Scientist: The target is a CRISPR type III-associated protein domain-containing protein.

Target sequence: MTKVKKNPYEPYRFLLQALDPIHVGTGGYRLGRVDLSIVREPGTNLPKLPGTGISGAARYYSALTYGKIVCAGQGIKDASGDGHCGDPQCPICYTFGSLNIKKGKETDKKGEETVAMAGTVRIFDARLLLFPVSSMAGPVWLTSPEVLSDVIANFKIDDLAKEVKANSQEIEVLAGNEFNGFEYLNLGWLMVKINPDHKKLDKLLEENEKWKDITSKLPEHVKPKIIVVPDSIFSLVVNSNLEVRTSVSIDPSTGAAREGALFTYEAIPRGTIFWLDVVENDYRNVNASDSPFPVKYKFKRNEIDTNEELPEPWNKPIDVVKTGLKMMEFLGVGGMNTRGFGRVKLLGSTPEVNEDAKS

Starting minibinder: MKKIVRLVVFEWGGKIVVVTFEEKKGKIFPDLYFLNEKQAKKLIKKYKKENPEFYKELKKEIKENPERYPGWKLLKKLI

Co-folded model of the target and the binder:
Amino acid sequence: MTKVKKNPYEPYRFLLQALDPIHVGTGGYRLGRVDLSIVREPGTNLPKLPGTGISGAARYYSALTYGKIVCAGQGIKDASGDGHCGDPQCPICYTFGSLNIKKGKETDKKGEETVAMAGTVRIFDARLLLFPVSSMAGPVWLTSPEVLSDVIANFKIDDLAKEVKANSQEIEVLAGNEFNGFEYLNLGWLMVKINPDHKKLDKLLEENEKWKDITSKLPEHVKPKIIVVPDSIFSLVVNSNLEVRTSVSIDPSTGAAREGALFTYEAIPRGTIFWLDVVENDYRNVNASDSPFPVKYKFKRNEIDTNEELPEPWNKPIDVVKTGLKMMEFLGVGGMNTRGFGRVKLLGSTPEVNEDAKS
Amino acid sequence: MKKIVRLVVFEWGGKIVVVTFEEKKGKIFPDLYFLNEKQAKKLIKKYKKENPEFYKELKKEIKENPERYPGWKLLKKLI
């Protein structure tokens, strides 16, 4: 009798910081101030980084790091089937899944072979945690009670929510000790009142272990500049403080600017901090040992290839994902990846992935 | 000879990661290497010889916009 001794299901939460303005488009024009809009969460209208885009980048960069670029793409190019290798011993295909197209016109065959393999990770949308805006006191980072309740388990959102107010006469926010001496502050275009008890924010969050864990991963200059605003105000300020950038439309046939070629687009500002859930479900390694892990070395491309070590060994599918996320700091995410736009820094994770990888 | 259009370097796990982007027939082909400092200098010296204008512009870019290159101190040391 086989007994399962470990749970293959493990949720991870990553923190990411934008190093550049980030545009992940909807593919359409939006009337009004901008020509190209960004992807938003329907329920909150907050900008987000789609998990599909993050997953595509993570797959590409982990495959590049491993040295097996054929597994970096979508797996289907044409009827020839030159995509993913589909090998359950390939850590890229094992982690992200694979899709092998059957060879074309073999319609007379029955008992068709399995041509798809489900991955062992699910990468969700990256959502806002802390959004930077300009103020008379320099840049500040905004969040809201509902945002915090999504990232902090067992959080008493009602206690925090009642300390921030938005009504027809005033908007009151919570800020820390660096704002001692400010009665009012601008958040971009919006004037708010700062709660006069500058210790209240810390009192409400000070004993929360998960908040301490999050803030320990933040850049030092961000933590003291966190401001909690009402939920209704957060969406309005975020959407009115996106960067609007002008670009030139290039005719791909000539390489020259098209007539009337300037257009505007929205971008998530540099310094924005996101949270990202990734669920590992290593279902293939529950009752059998057909796992490709551990993986210590790059893929051998030929018989005389050297045993080049990965900078960090891959013991689990989540390690492959972390490698891909780490590469986004240097290679970027979103459109124009080869130009280095859309860089996003991995700040850390909970639980920690490969404890020796923190530096 | 490879036409290099982008170069990224950084440290990871005690090694120098070098990512090169080669252009061929309008398409971009990346390669990634895990090297020690001596190997990285040798590789970059080879590509610098083959791509002198690219490296000239890269040095200018690093001097003028270092924030666009996360590993610019290491990159400057190697080029």

Colleague: All structures and outcomes here are a model's predictions, plausible but unverified by measurement.

Scientist: Binder R68, in a loop, makes a backbone hydrogen bond to target R343. What does R68K do?

Colleague: It is predicted to be neutral and isn't kept. Lysine makes the same bond, probably because a backbone contact depends little on the side chain.

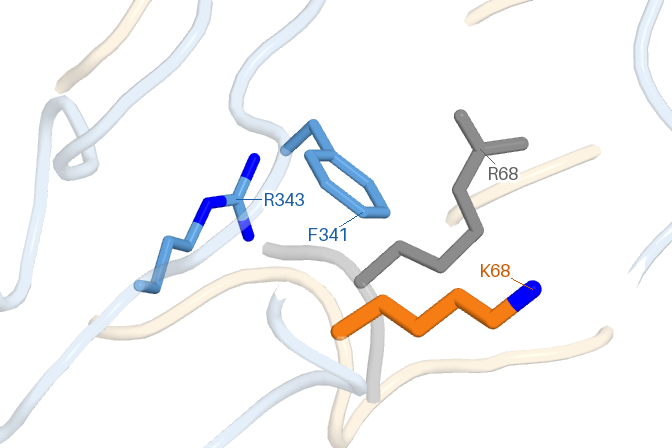
R68K beside target F341 and R343, with the old side chain gray, the new one orange and target residues blue. In every panel, a dashed line is a polar contact in that particular model; the text follows the consensus of the predictions, so the two can differ.

Scientist: What about W12Y, P30K and L32W together? On strand 1, W12 touches target T65, P311, E312, T323 and K326, hydrogen bonding to E312. On strand 3, P30 meets target Y60 and L64, while L32 meets L64 and T65 and bonds through its backbone to K298.

Colleague: This variant ranks far lower. The binder shifts, Y12 bonds to target T323 instead of E312, K30 loses L64, and W32 loses T65 and K298. The bulk at 32 may displace the strand, but no edit is isolated.

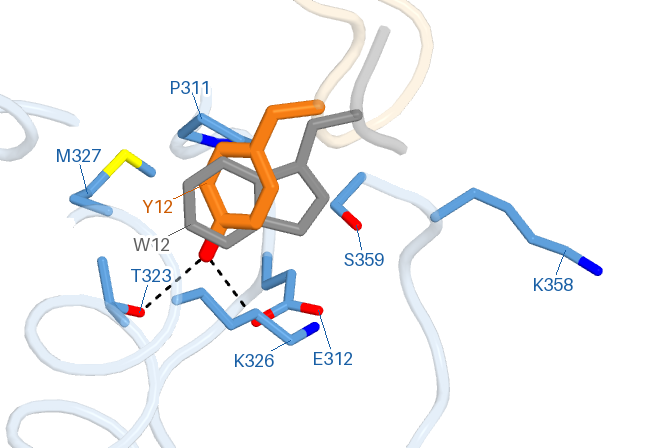
W12Y with target P311, E312, T323, K326 and M327.

Scientist: And W12L alone, replacing the ring that reaches from target T65 to K326?

Colleague: Predicted affinity decreases sharply. Leucine touches only target P311, and binder L32 loses target T65. A smaller aliphatic side chain apparently cannot span this site, and it has no donor for target E312.

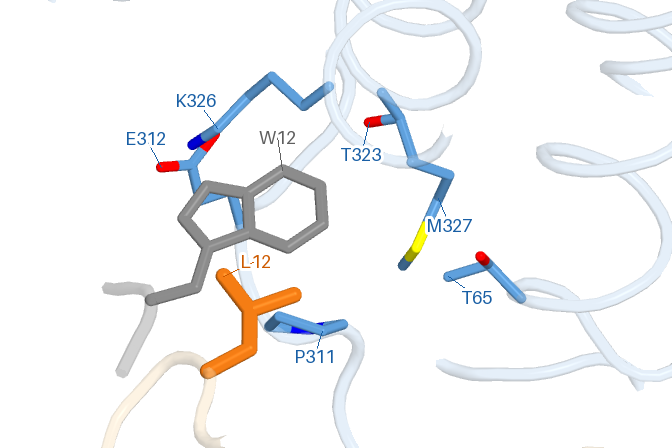
W12L among target T65, P311, E312 and K326.

Scientist: L32 lies against target L64 and T65. How does L32M fare?

Colleague: It ranks higher and becomes the parent sequence. Methionine keeps those contacts and the backbone bond to target K298. Binder P30 gains target I69, while binder R6 loses its bond to T338. The flexible, unbranched chain may let strand 3 settle more comfortably.

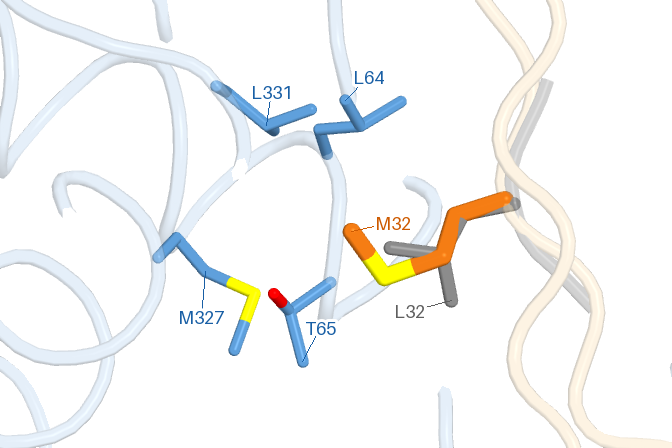
L32M with target L64, T65, M327 and L331.

Scientist: R6 now rests on target L331 and bonds to its backbone, P30 touches target L64 and I69, and loop residue E67 makes a backbone bond to target R343. What happens with R6V, P30M and E67Y?

Colleague: The modelled interaction gets much weaker. In a shifted pose, V6 has no lasting contact, Y67 only grazes target R343, and M30 lies against target Y60, L64 and L331. The lost hydrogen bonds may contribute, though the edits' effects can't be separated.

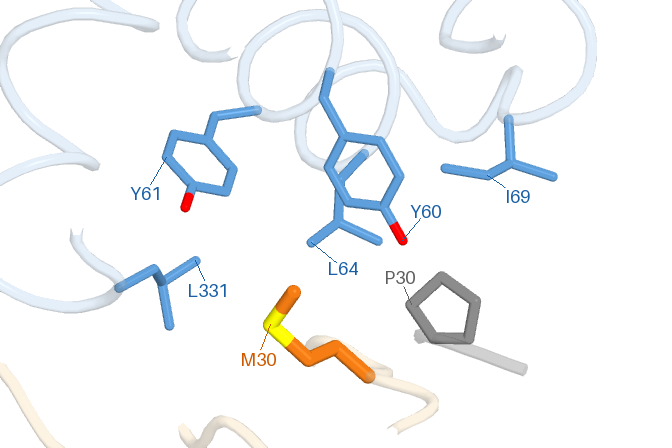
P30M with target Y60, L64, I69 and L331.

Scientist: In the parent sequence, R68 sits near another positive charge, target R245. What does R68Y do?

Colleague: The ranking hardly moves, so arginine stays. Tyrosine removes the like charge and leans on target F341, but these changes seem to matter little.

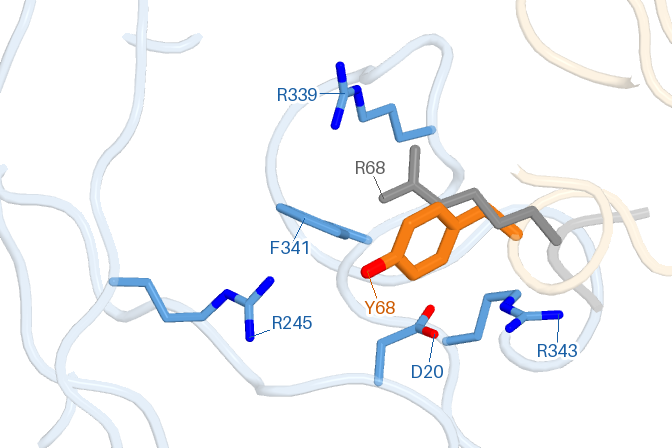
R68Y near target R245, F341 and R343.

Scientist: V8, on strand 1, sits against target F330 and L331. What about V8W?

Colleague: That is a far poorer predicted binder. Tryptophan trades target F330 for R339, and the binder moves. Despite new contacts elsewhere, including a salt bridge from binder D31 to target R301, R6 loses target L331 and W12 loses target T65. The ring is probably too large for valine's space.

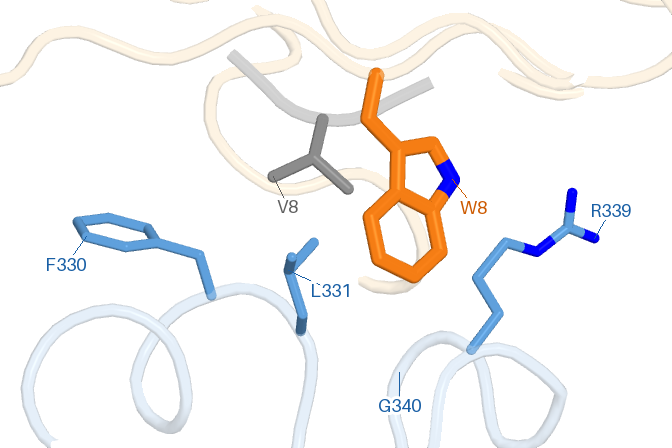
V8W with target F330, L331, R339 and G340.

Scientist: W12 currently touches target T65, P311, E312, K326 and M327. How does W12H compare?

Colleague: It is predicted to be strongly deleterious. Histidine retains only target P311 and M327, and the E312 hydrogen bond disappears. Although aromatic, it seems, like leucine, too small for the site.

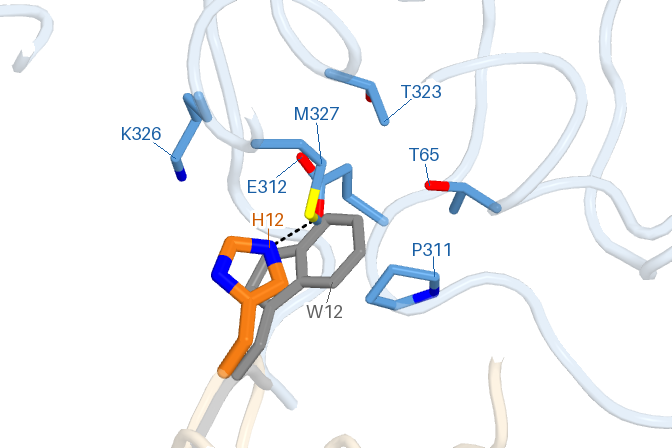
W12H among target T65, P311, E312, K326 and M327.

Scientist: And V5I, at a strand 1 position with no stable target contact?

Colleague: Predicted affinity is essentially unchanged, and valine stays. Isoleucine makes no stable contact either, so its extra carbon presumably adds nothing to the interface.

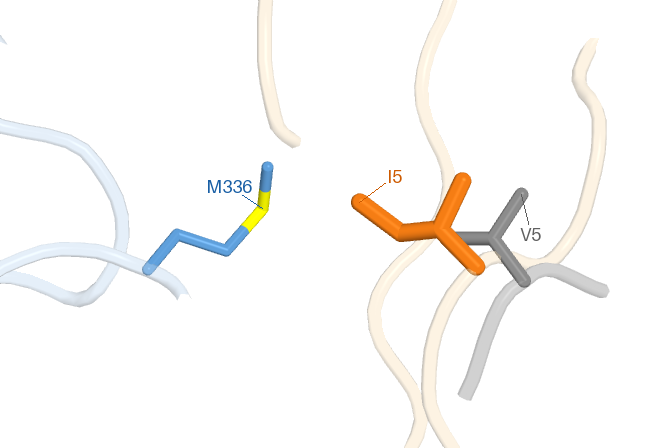
V5I near target M336.

Scientist: V17 on strand 2 and I62 on helix 2 lack lasting target contacts, while loop residue Y69 brushes target R343. What comes of V17T, I62L and Y69F?

Colleague: The variant ranks level with the parent sequence and isn't adopted. T17 and L62 remain off the interface and F69 still brushes target R343, which likely explains the indifference.

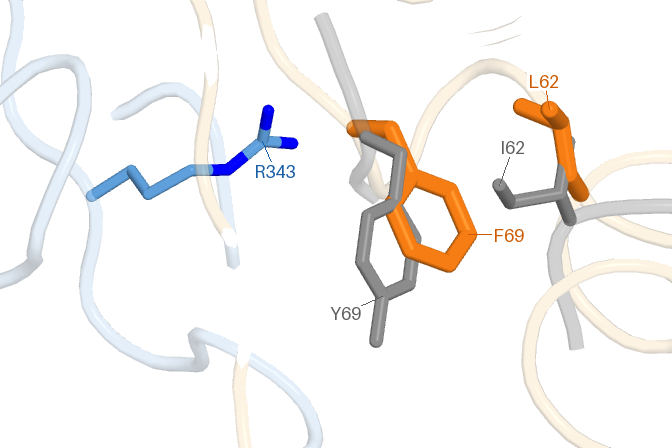
Y69F and I62L with target R343.

Scientist: D31, on strand 3, only just reaches target L64. What does D31E do?

Colleague: The modelled interaction stays about as strong, so aspartate remains. The longer glutamate forms a salt bridge with target R301. Perhaps the cost of shedding water and fixing flexible side chains offsets the attraction.

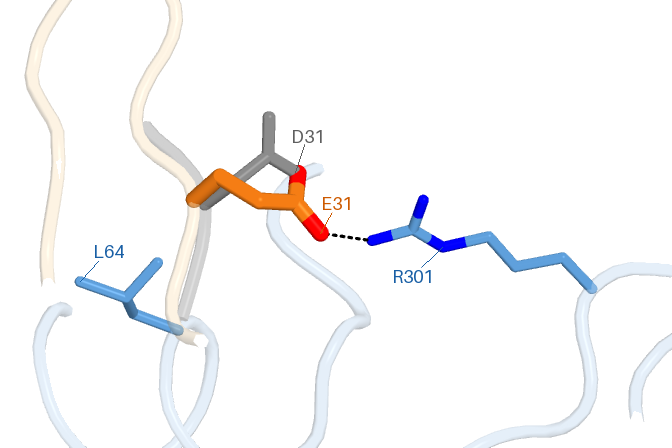
D31E with target L64 and R301.

Scientist: Take R6I, F10Y and P30F. R6 holds target L331, F10 on strand 1 lies against target M327 and F330, and P30 meets target L64 and I69.

Colleague: That combination ranks far lower. The binder can't be placed with confidence, so there are no reliable contacts to explain the drop or single out an edit.

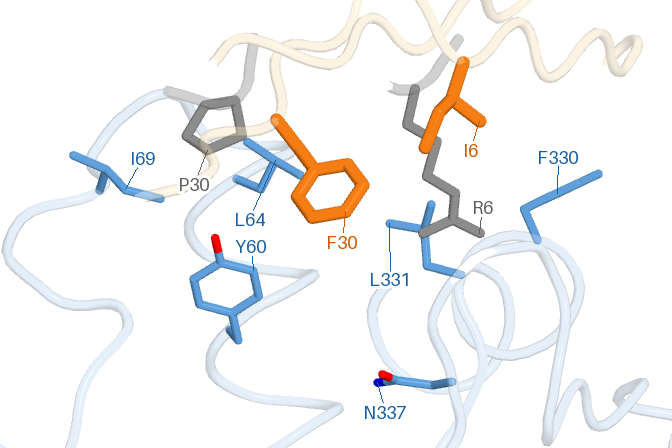
P30F and R6I with target Y60, L64, I69, F330 and L331.

Scientist: What about R6F, W12Y and V19I? R6 and strand 2 residue V19 both touch target L331, while W12 occupies the site around target P311 and E312.

Colleague: Predicted affinity decreases. Y12 hydrogen bonds to target E312 and K326, and I19 adds target L64, but F6 finds no steady partner. The pose shifts, taking binder V8 off target F330 and L331, and binder F21 off L331. That lost packing may outweigh the gains, whichever edit causes it.

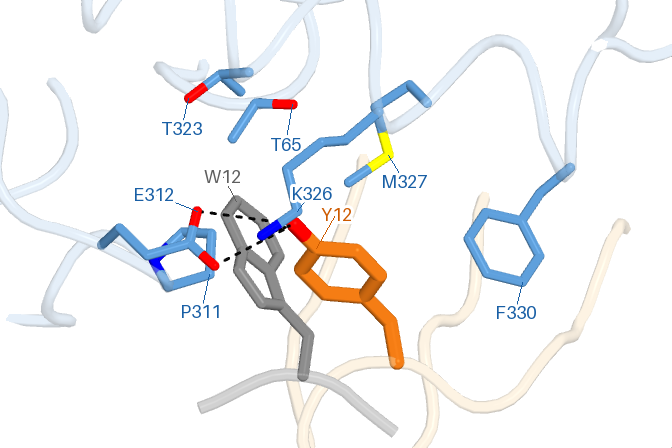
W12Y with target P311, E312, K326, M327 and F330.

Scientist: And F10L alone, where the ring rests on target M327 and F330?

Colleague: It is a poorer predicted binder. Leucine touches the same residues, while binder P70 gains target E329 and binder P30 loses target I69. A flat aromatic ring probably covers this methionine and phenylalanine surface more fully.

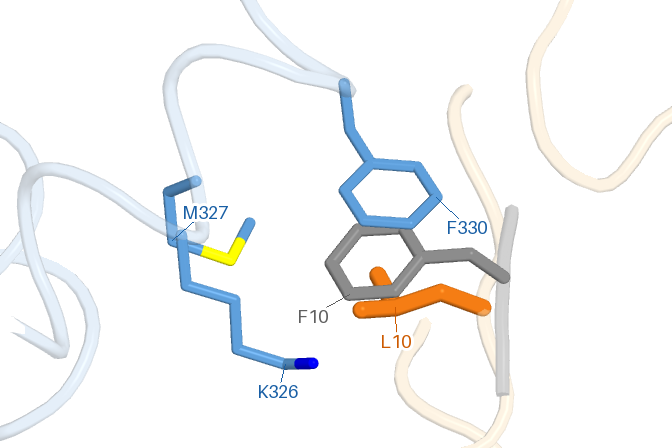
F10L against target K326, M327 and F330.

Scientist: Loop residues K25 and G71, and Y55 on helix 2, have no persistent target contacts. How do K25D, Y55F and G71D fare?

Colleague: Together they are predicted to be beneficial, and they join L32M in the parent sequence. None gains a lasting contact, so the interface doesn't explain it. A less positive binder or an effect on its fold could contribute, but no single edit can be credited.

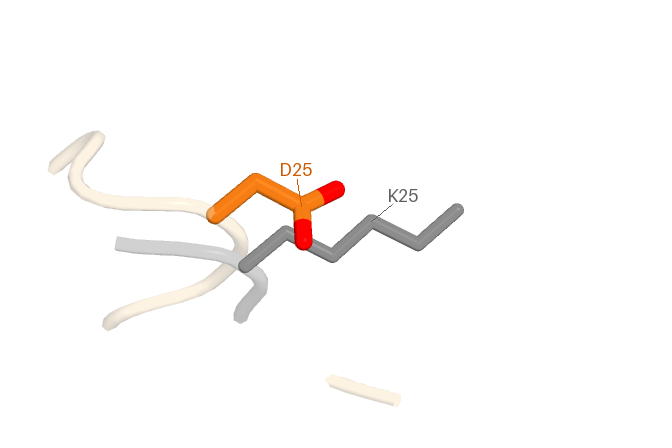
K25D, with no target residue close enough to draw.

Scientist: In this parent sequence, R68 skims target F341 and R343. What does R68Y do here?

Colleague: It again ranks about the same and isn't kept. Tyrosine lies against target R339 and G340, and binder E61 gains a salt bridge to R339. Contacts around this loop seem to offer little net benefit.

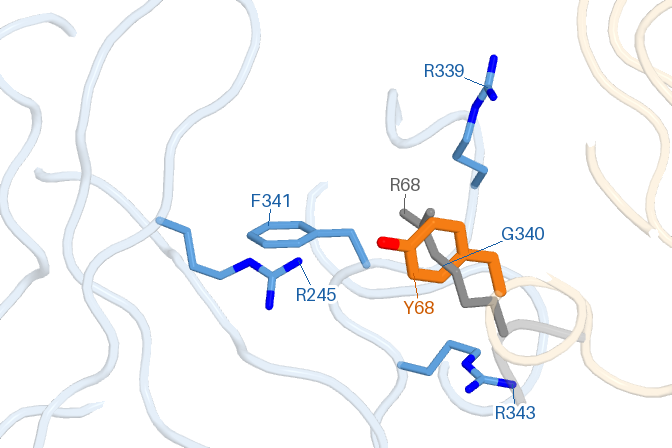
R68Y near target R339, G340, F341 and R343.

Scientist: Suppose R68Y comes with W12Y and K45E. R68 makes those same light contacts, W12 spans target T65 to M327 and bonds to E312, and K45 on helix 1 has no stable target contact.

Colleague: Predicted affinity holds about level, and the parent sequence stands. The pose shifts and binder R6 and V8 lose some packing, while Y68 again meets target R339 and G340. Y12 keeps the bond to target E312 and trades T65 for F330. Tyrosine may be long enough to replace tryptophan here, though the other edits could be masking a cost.

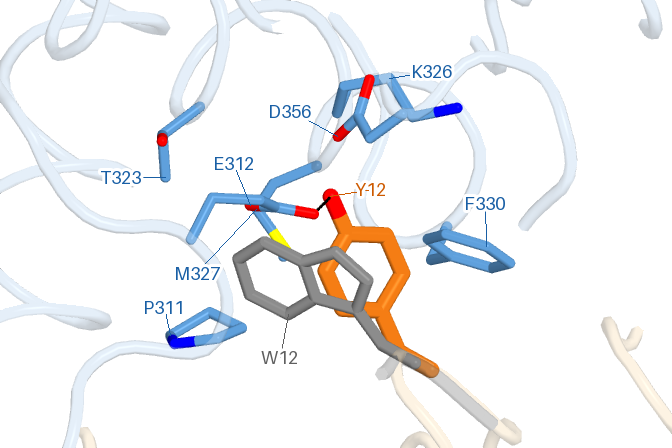
W12Y beside target P311, E312, K326, M327 and F330.

Scientist: Which design is best overall?

Colleague: The one carrying K25D, L32M, Y55F and G71D. It ranks far higher than the start, and its interface is predicted with confidence.

Its sequence: MKKIVRLVVFEWGGKIVVVTFEEKDGKIFPDMYFLNEKQAKKLIKKYKKENPEFFKELKKEIKENPERYPDWKLLKKLI

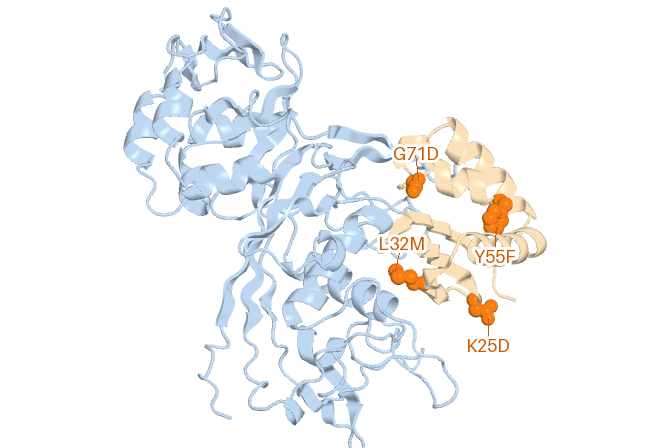
The final complex, with the target pale blue, the binder pale orange and side chains that differ from the start as orange spheres.

Scientist: So what does this target want from a binder?

Colleague: The predictions favor a largely hydrophobic sheet laid across the target's helices. On binder strand 1, that means compact V8 against target F330 and L331, aromatic F10 against M327 and F330, and a large ring at 12 that covers P311 and hydrogen bonds to E312. Tryptophan serves there, with tyrosine tolerated in one combination.

On strand 3, they favor methionine over leucine at 32, against target L64 and T65, flanked by binder P30 and F34. Binder R6 and P30 are sensible to retain, although they are only ever replaced alongside other edits. Hydrogen bonds involving backbone atoms tie binder R6, M32 and E67 to target L331, K298 and R343, respectively.

The predictions argue against bulk at 8, leucine at 10, and leucine or histidine at 12. Extra contacts from binder positions 31 and 68 bring no clear gain, whereas edits away from the interface can improve predicted affinity.